Antibody Fv variants against a Microviridae packaging protein

The target was the packaging protein from Microviridae.

Target sequence: MILCKYTIYDSALEAYHQDYSLENDAIALRQFADMANEETQIAKNPEDYSLWRIGTFETTTGELTPEEPTCIAKAHERCDTIQKNKK

Starting antibody Fv, numbered sequentially along each chain: VH: QVQLVQSGAEVKKPGASVKVSCKASGYNFILAEINWMRQAPGQGLEWMGWIFVYDDDLKYADKFQGRVTFTLDTSISTAYMELSRLRSDDTAVYYCARMRTGLFEYIDYWGQGTLVTVSS VL: DVVMTQSPLSLPVTLGQPASISCRSSQSLLNSNGNTLLHWYLQKPGQSPQLLIYKVSNRASGVPDRFSGSGSGTDFTLKISRVEAEDVGVYYCMQSLQEPLTFGQGTKLEIK

In silico complex, binder last:
Amino acid sequence: MILCKYTIYDSALEAYHQDYSLENDAIALRQFADMANEETQIAKNPEDYSLWRIGTFETTTGELTPEEPTCIAKAHERCDTIQKNKK
Amino acid sequence: QVQLVQSGAEVKKPGASVKVSCKASGYNFILAEINWMRQAPGQGLEWMGWIFVYDDDLKYADKFQGRVTFTLDTSISTAYMELSRLRSDDTAVYYCARMRTGLFEYIDYWGQGTLVTVSS
Amino acid sequence: DVVMTQSPLSLPVTLGQPASISCRSSQSLLNSNGNTLLHWYLQKPGQSPQLLIYKVSNRASGVPDRFSGSGSGTDFTLKISRVEAEDVGVYYCMQSLQEPLTFGQGTKLEIK
Repeated sequence: MILCKYTIYDSALEAYHQDYSLENDAIALRQFADMANEETQIAKNPEDYSLWRIGTFETTTGELTPEEPTCIAKAHERCDTIQKNKK
Repeated sequence: QVQLVQSGAEVKKPGASVKVSCKASGYNFILAEINWMRQAPGQGLEWMGWIFVYDDDLKYADKFQGRVTFTLDTSISTAYMELSRLRSDDTAVYYCARMRTGLFEYIDYWGQGTLVTVSS
Repeated sequence: DVVMTQSPLSLPVTLGQPASISCRSSQSLLNSNGNTLLHWYLQKPGQSPQLLIYKVSNRASGVPDRFSGSGSGTDFTLKISRVEAEDVGVYYCMQSLQEPLTFGQGTKLEIK
């Protein structure tokens, strides 16, 4: 099974959080949405946080494949690099 | 403080349409899922579907497929539910509600409800 | 569809006495992450539903500790240790494991 690798970028610290794996972007987006609506630094300072996909992990082979970071979401606005479900 | 404020009660004739609004405040509206439910007089709760604001992804319950439409106006933090070809058994209180979308998957805040009465 | 069955449907209770409400699902509500997606709501007279308990046993913010939830698999229970006048209303269980989201029929709690 292929999992996607994600991280959260904190622009105030100019650093990425510890990475994690989820099945797809839709799940990652919904988890990020929960964080943005809880008592978190993301909720307090949404303009500083964004969700990125950075690679894949294959659970049967253990293979990690890095990818160019892709913005999935920003906590304060829709990402310029990600289109709505139409197109 | 999370609030969902819905539009006022409506009286409609059979065959008409109704559009209920749901204005959100007190949370990050673009990163949230809105669910719609209804409750006929003296009856239980019935799920109608959801819309996720960030990407406009949505699902209609099969019973309402073809008659219900969910839309958004993010500039005013408002969700809409439109139900067409109304009939008398569509008389109900309609609710919008915020759903936690991550690993927890439960509805945590409800609007006050909008009574829609369908009568001749 | 996952069918949610509540009992009793009507529950008259003497003020200050305990109350217990049962909810049964037509299938297990355990998801792949080990969470059981069973929740309880109270609809007070003339109001919209409000969250009481999420994921079987977790009280929502502001819910008094006289409310508790338990259960596993397909069998769940909401308990009120000492019923107060403000507890009057209709109690619903709800599952969020599968679409359509489904509610129990409701249990109307009244003070007798």

All structures and outcomes described here were predicted by a model, and none was measured in an experiment.

1. The first candidate carried heavy-chain L31F. Leu31, in CDR-H1, rested against target Phe32, Ala33, Ala36 and Ala75 and made a backbone hydrogen bond to Asn37. The edit was predicted to be harmful, so the starting design stayed. The complex could not be modelled with confidence, but a rigid ring may have been too bulky for a hydrophobic patch that leucine already filled.

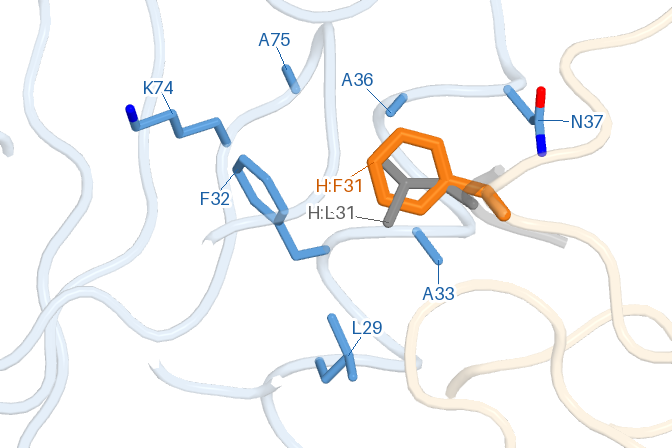
Heavy-chain L31F near target Phe32, Ala33, Ala36 and Ala75, with the old side chain gray, the new one orange and target residues blue. Throughout, dashed lines are the polar contacts of just the one model drawn; some don't hold up in repeat predictions, and the text doesn't count them.

2. Heavy-chain R100K changed a CDR-H3 arginine that formed salt bridges with target Asp34 and Glu38. This candidate came out ahead in the prediction and became the best design so far. Lys100 kept only the bridge to Glu38, so the contacts did not explain the gain. Its smaller charged tip may simply have fitted more easily beside these acidic residues.

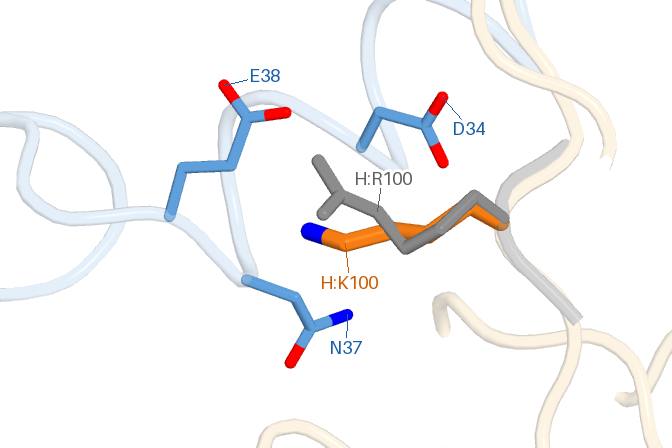
Heavy-chain R100K with target Asp34, Asn37 and Glu38.

3. In CDR-H2, heavy-chain D57W replaced an aspartate that formed a salt bridge with target Arg30. The result was a far poorer predicted binder and was dropped. No reliable structure emerged. Tryptophan has no charge to pair with arginine, and its large ring probably added crowding to the loss of the bridge.

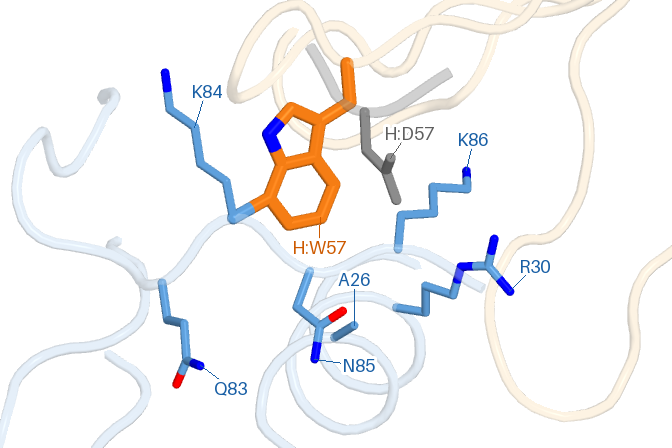
Heavy-chain D57W with target Ala26, Arg30 and Lys84.

4. Next came heavy-chain Y54R. Tyr54, in CDR-H2, lay against target Leu29, Ala73, Glu77, Arg78 and Ile82, hydrogen-bonded to the backbones of Lys74, Glu77 and Cys79, and made a backbone hydrogen bond to Arg78. The candidate came out far behind in the prediction and was set aside. Its placement on the target was uncertain. Arginine probably could not reproduce the combination of a flat packing surface and a precisely held hydroxyl.

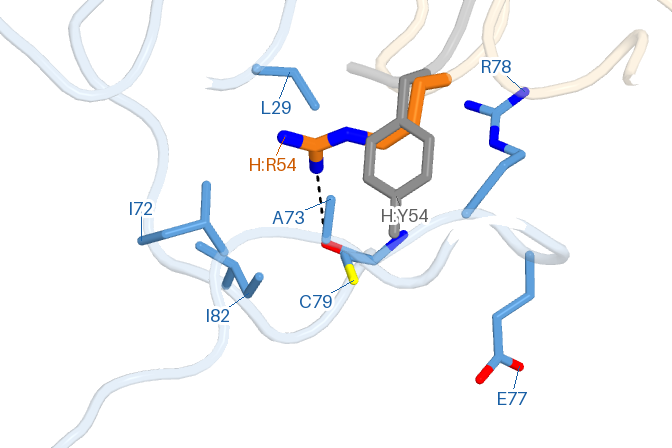
Heavy-chain Y54R among target Leu29, Ala73, Glu77, Arg78 and Cys79.

5. Heavy-chain R98N altered an arginine at the base of CDR-H3 that only grazed target Asn37. Predicted to be harmful, the edit was not kept. Asn98 made no consistent target contact. Heavy-chain Glu33 gained a salt bridge to target Arg30, but heavy-chain Leu31 lost its contacts with target Ala36 and Asn37. Arg98 may therefore have mattered indirectly, by supporting the neighbouring loops.

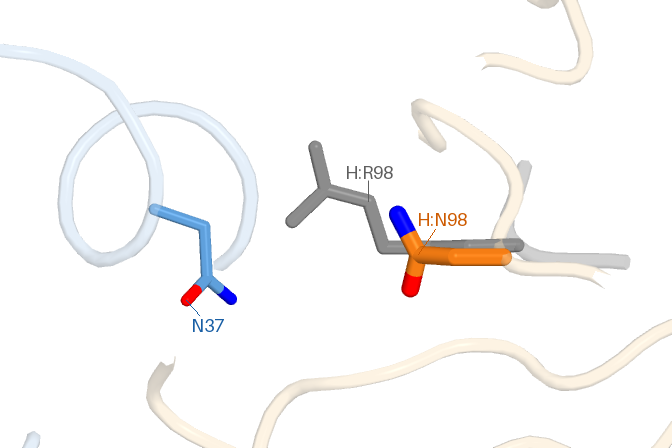
Heavy-chain R98N with target Asn37.

6. Heavy-chain L103F enlarged a CDR-H3 leucine that lightly brushed target Gln31 and Asp34. The edit was predicted to be harmless but no real help, and the best design so far kept leucine. Phe103 lay against target Gln31 and Met35 and made a backbone hydrogen bond to Asp34, while heavy-chain Phe104 reached target Asp34 and Glu38. Added contacts alone were thus a poor guide to the outcome.

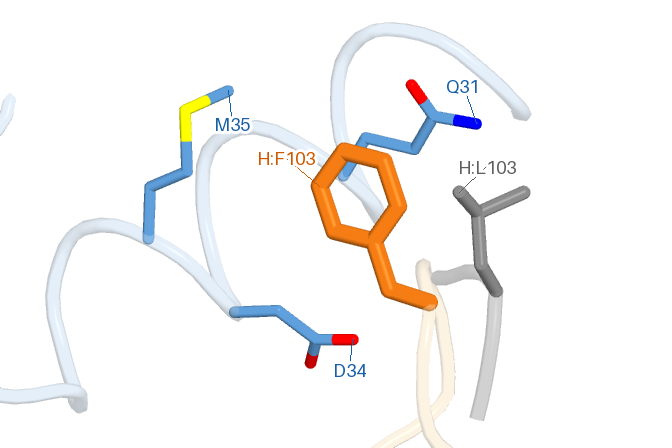
Heavy-chain L103F with target Gln31, Asp34 and Met35.

7. Heavy-chain N28P put proline into CDR-H1. Asn28 had made a backbone hydrogen bond to target Asn37 and also bonded to the backbone of target Ala75. This candidate was a much poorer predicted binder and was discarded. No dependable pose was found. Proline lacks both a backbone amide hydrogen and a polar side chain, so it plausibly removed both bonds while constraining the loop.

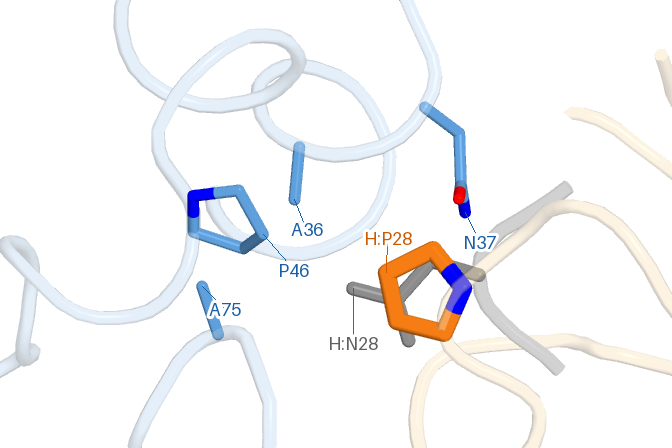
Heavy-chain N28P near target Ala36, Asn37, Pro46 and Ala75.

8. This candidate combined heavy-chain I30L and D56E. Ile30 had touched target His76 and Glu77, and Asp56 had formed a salt bridge with target Arg78. The pair came out ahead in the prediction, and both edits joined R100K in the best design so far. Leu30 now lay against target Glu77 and Arg78, while Glu56 preserved the bridge. Leucine's different branching or glutamate's longer reach may have improved the fit around Arg78, but this comparison could not separate them.

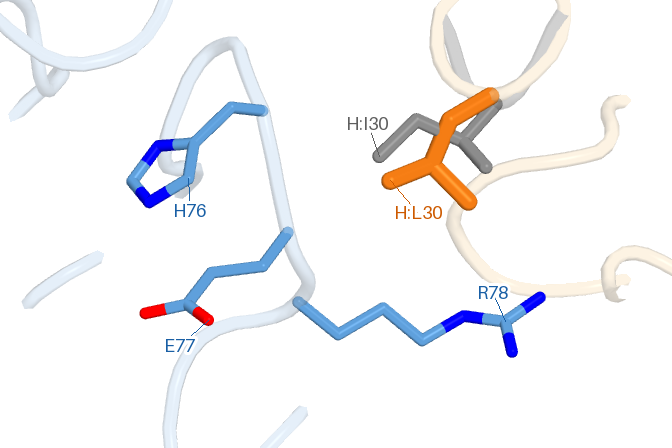
Heavy-chain I30L with target His76, Glu77 and Arg78.

9. Heavy-chain Y27P replaced a CDR-H1 tyrosine that leaned on target Asn37. The edit was predicted to be very harmful and was left out. Pro27 only skimmed target Asn37 and Ala43. Heavy-chain Asn28 traded its bonds to target Asn37 and Ala75 for contacts with Ala36, which heavy-chain Leu31 no longer packed against. Proline probably distorted the loop, and a new salt bridge from heavy-chain Glu33 to target Arg30 did not compensate.

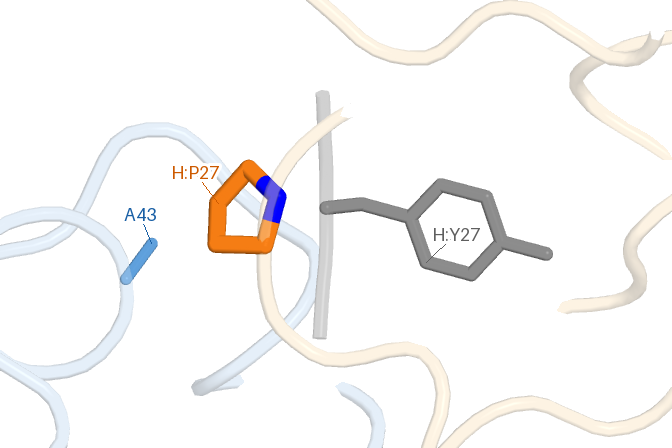
Heavy-chain Y27P near target Ala43, with the old binder laid onto the new pose.

10. Heavy-chain T101Y changed a CDR-H3 threonine that sat against target Arg30 and made a backbone hydrogen bond to Asp34. The candidate came out behind in the prediction, so threonine stayed. Tyr101 retained the hydrogen bond but rested on Asp34 instead of Arg30, suggesting that the ring was too large for the space threonine had used.

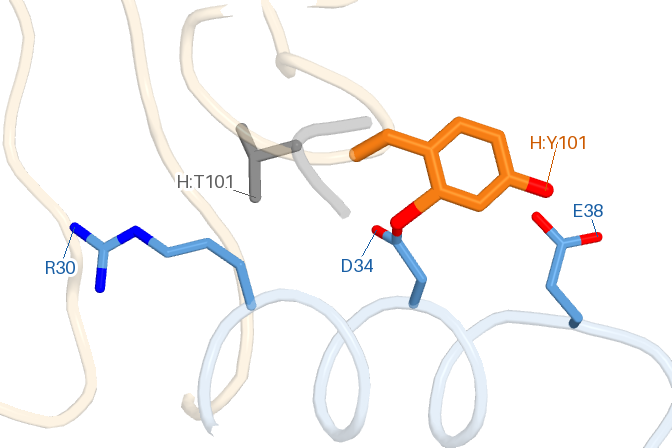
Heavy-chain T101Y with target Arg30, Asp34 and Glu38.

11. Heavy-chain L30I and D55T were made together. Leu30 had contacted target Glu77 and Arg78, and Asp55 had rested on target Leu29. A far poorer predicted binder resulted, and neither edit was kept. Ile30 returned to target His76 and Glu77, while Thr55 scarcely reached Leu29. Target Arg30 switched its salt bridge from heavy-chain Asp57 to heavy-chain Glu33. That rearrangement may have been costly, though each edit's share was unclear.

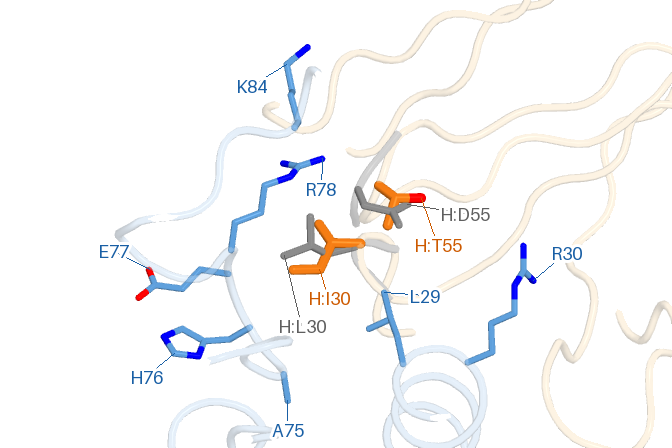
Heavy-chain L30I and D55T with target Leu29, Arg30, His76, Glu77 and Arg78.

12. Heavy-chain L103F was tried on the design that now carried Leu30 and Glu56. Leu103 still made only glancing contact with target Gln31 and Asp34. The edit was predicted to be helpful and entered the best design so far. Phe103 packed against target Gln31, Asp34 and Met35 and made a backbone hydrogen bond to Asp34. The broad ring probably covered this helix face better. Since the same edit was neutral in candidate 6, its benefit seemed to depend on the rest of the design, in a way the contacts did not explain.

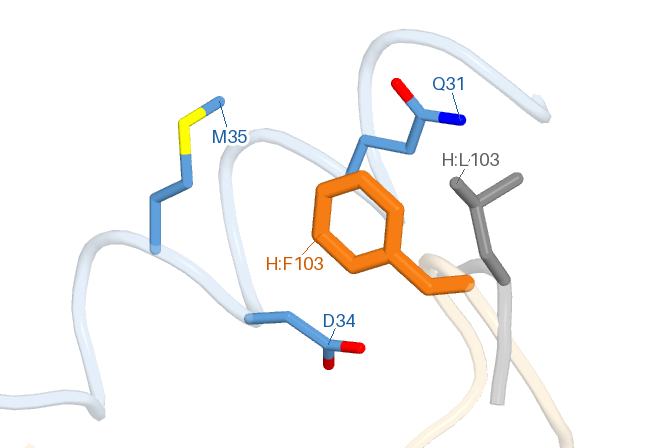
Heavy-chain L103F beside target Gln31, Asp34 and Met35.

13. Heavy-chain K100L exchanged a lysine that touched target Asp34 and formed a salt bridge with Glu38. In the prediction this candidate came out far behind, and lysine was retained. Leu100 found no lasting target contact, the binding pose moved, and heavy-chain Asp57 lost its bridge to target Arg30. Both lysine and arginine had paired with Glu38, so a positive charge here probably helped orient the antibody.

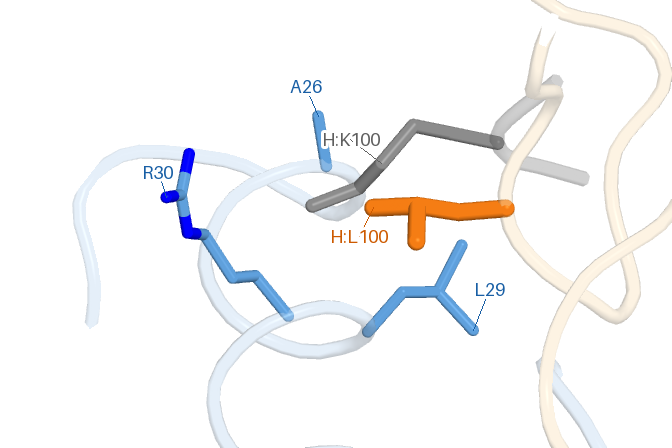
Heavy-chain K100L with target Ala26, Leu29 and Arg30, the old binder laid onto the new pose.

14. Heavy-chain F103S put a small polar residue where phenylalanine had covered target Gln31, Asp34 and Met35 and made a backbone hydrogen bond to Asp34. It gave a poorer predicted binder and was not carried forward. Ser103 made only faint contact with Asp34. Like leucine, it apparently lacked the surface to span this part of the helix.

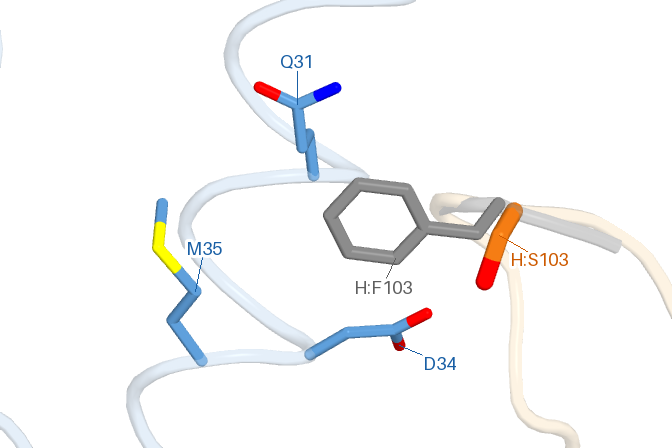
Heavy-chain F103S with target Gln31, Asp34 and Met35.

15. Heavy-chain L30I was then made alone, changing the leucine that lay against target Glu77 and Arg78. The edit was predicted to be harmful, so leucine stayed. Ile30 again contacted target His76 and Glu77, and heavy-chain Phe104 gained a backbone hydrogen bond to target Asp34. Leucine branches farther from the backbone, which may have let it reach Arg78. This supported a role for I30L in candidate 8, while leaving the contribution of D56E unknown.

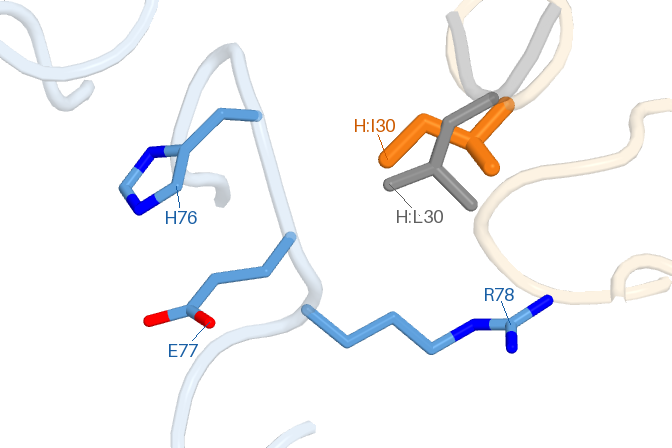
Heavy-chain L30I with target His76, Glu77 and Arg78.

16. Heavy-chain Y54V shortened the tyrosine that nestled among target Leu29, Ala73, Glu77 and Arg78 and bonded to the backbones of Lys74, Glu77 and Cys79. The candidate was a much poorer predicted binder and was dropped. Val54 kept only the Leu29 contact and the backbone hydrogen bond to Arg78. Target Arg30 left heavy-chain Asp57 for heavy-chain Glu33 and Trp50, and heavy-chain Phe103 lost its bond to target Asp34 and its contact with Met35. Together with Y54R, this suggested that neither length nor hydrophobicity alone could replace the ring and hydroxyl.

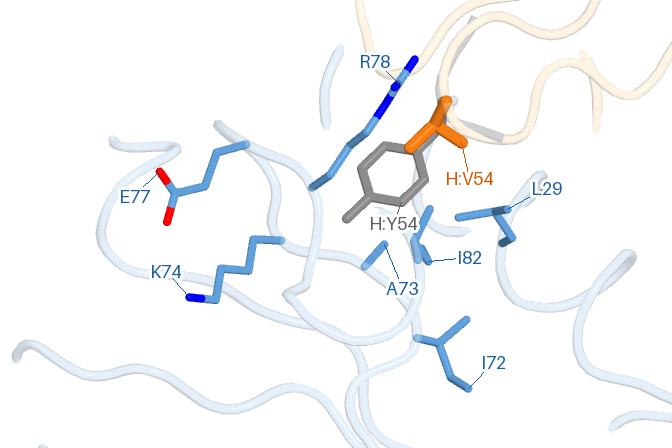
Heavy-chain Y54V among target Leu29, Ala73, Lys74, Glu77 and Arg78.

17. Heavy-chain F52W enlarged a CDR-H2 ring that rested on target Leu29, Arg30 and Ala33. The candidate came out far behind in the prediction, and phenylalanine remained. Trp52 touched the same residues, but heavy-chain Leu31 lost target Ala36, heavy-chain Tyr54 lost target Leu29, and target Arg30 again exchanged heavy-chain Asp57 for Glu33. The larger ring probably acted as a wedge, keeping its own contacts while displacing its neighbours.

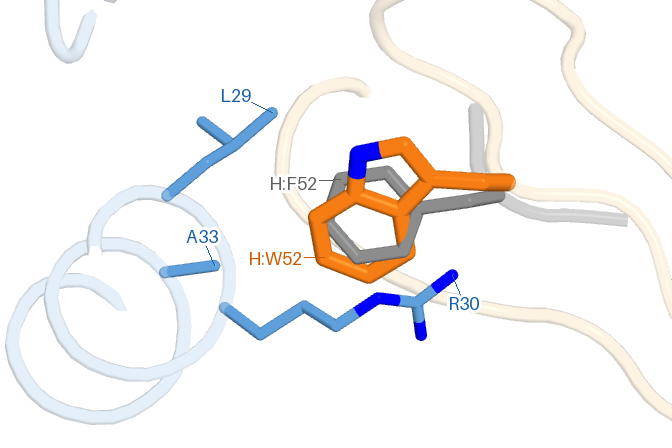
Heavy-chain F52W with target Leu29, Arg30 and Ala33.

The best design overall was candidate 12, carrying heavy-chain I30L, D56E, R100K and L103F with the light-chain sequence unchanged. It was a far better predicted binder than the starting design, and its interface was modelled with confidence.

Final design: VH: QVQLVQSGAEVKKPGASVKVSCKASGYNFLLAEINWMRQAPGQGLEWMGWIFVYDEDLKYADKFQGRVTFTLDTSISTAYMELSRLRSDDTAVYYCARMKTGFFEYIDYWGQGTLVTVSS VL: DVVMTQSPLSLPVTLGQPASISCRSSQSLLNSNGNTLLHWYLQKPGQSPQLLIYKVSNRASGVPDRFSGSGSGTDFTLKISRVEAEDVGVYYCMQSLQEPLTFGQGTKLEIK

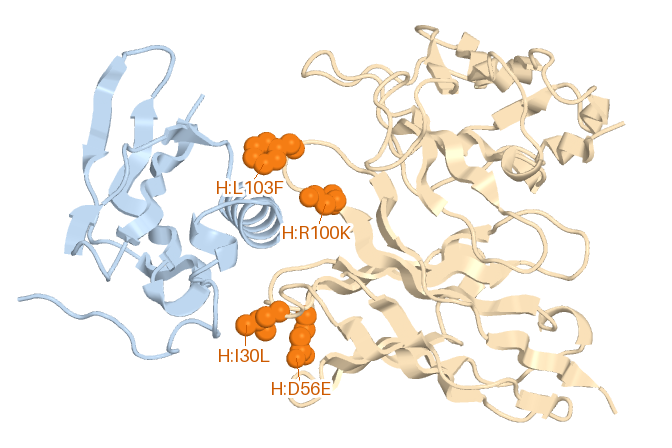
The whole final complex, with the target pale blue, the binder pale orange and side chains that differ from the start as orange spheres.

The predictions favored an interface carried by the three heavy-chain loops, set against the target's helix from Leu29 to Asn37 and its stretch from Ala73 to Cys79. In heavy-chain CDR-H2, they favored Tyr54, whose ring packed while its hydroxyl could reach the target backbone, and phenylalanine over tryptophan at 52. In CDR-H1, they favored Tyr27 and a hydrogen-bonding Asn28 beside target Asn37, leucine at 30 against target Glu77 and Arg78, and leucine at 31 in the hydrophobic patch. In CDR-H3, they favored a supporting Arg98, a compact Thr101 and, once Leu30 and Glu56 were present, phenylalanine at 103 over target Gln31 and Met35.

They also favored complementary charges: acidic side chains at heavy-chain 56 and 57, facing target Arg78 and Arg30 respectively, and a basic one at heavy-chain 100, preferably lysine, facing target Glu38. Heavy-chain Asp55 seemed worth keeping, although it was never changed alone.

The heavy-chain changes they disfavored were proline at 27 or 28, larger rings at 31 or 52, tyrosine at 101, serine at 103, replacement of Tyr54, and loss of charge at 57, 98 or 100. Every candidate that lost the salt bridge between heavy-chain Asp57 and target Arg30 was a far poorer predicted binder, even when heavy-chain Glu33 took over, so the predictions favored designs that left this pairing intact.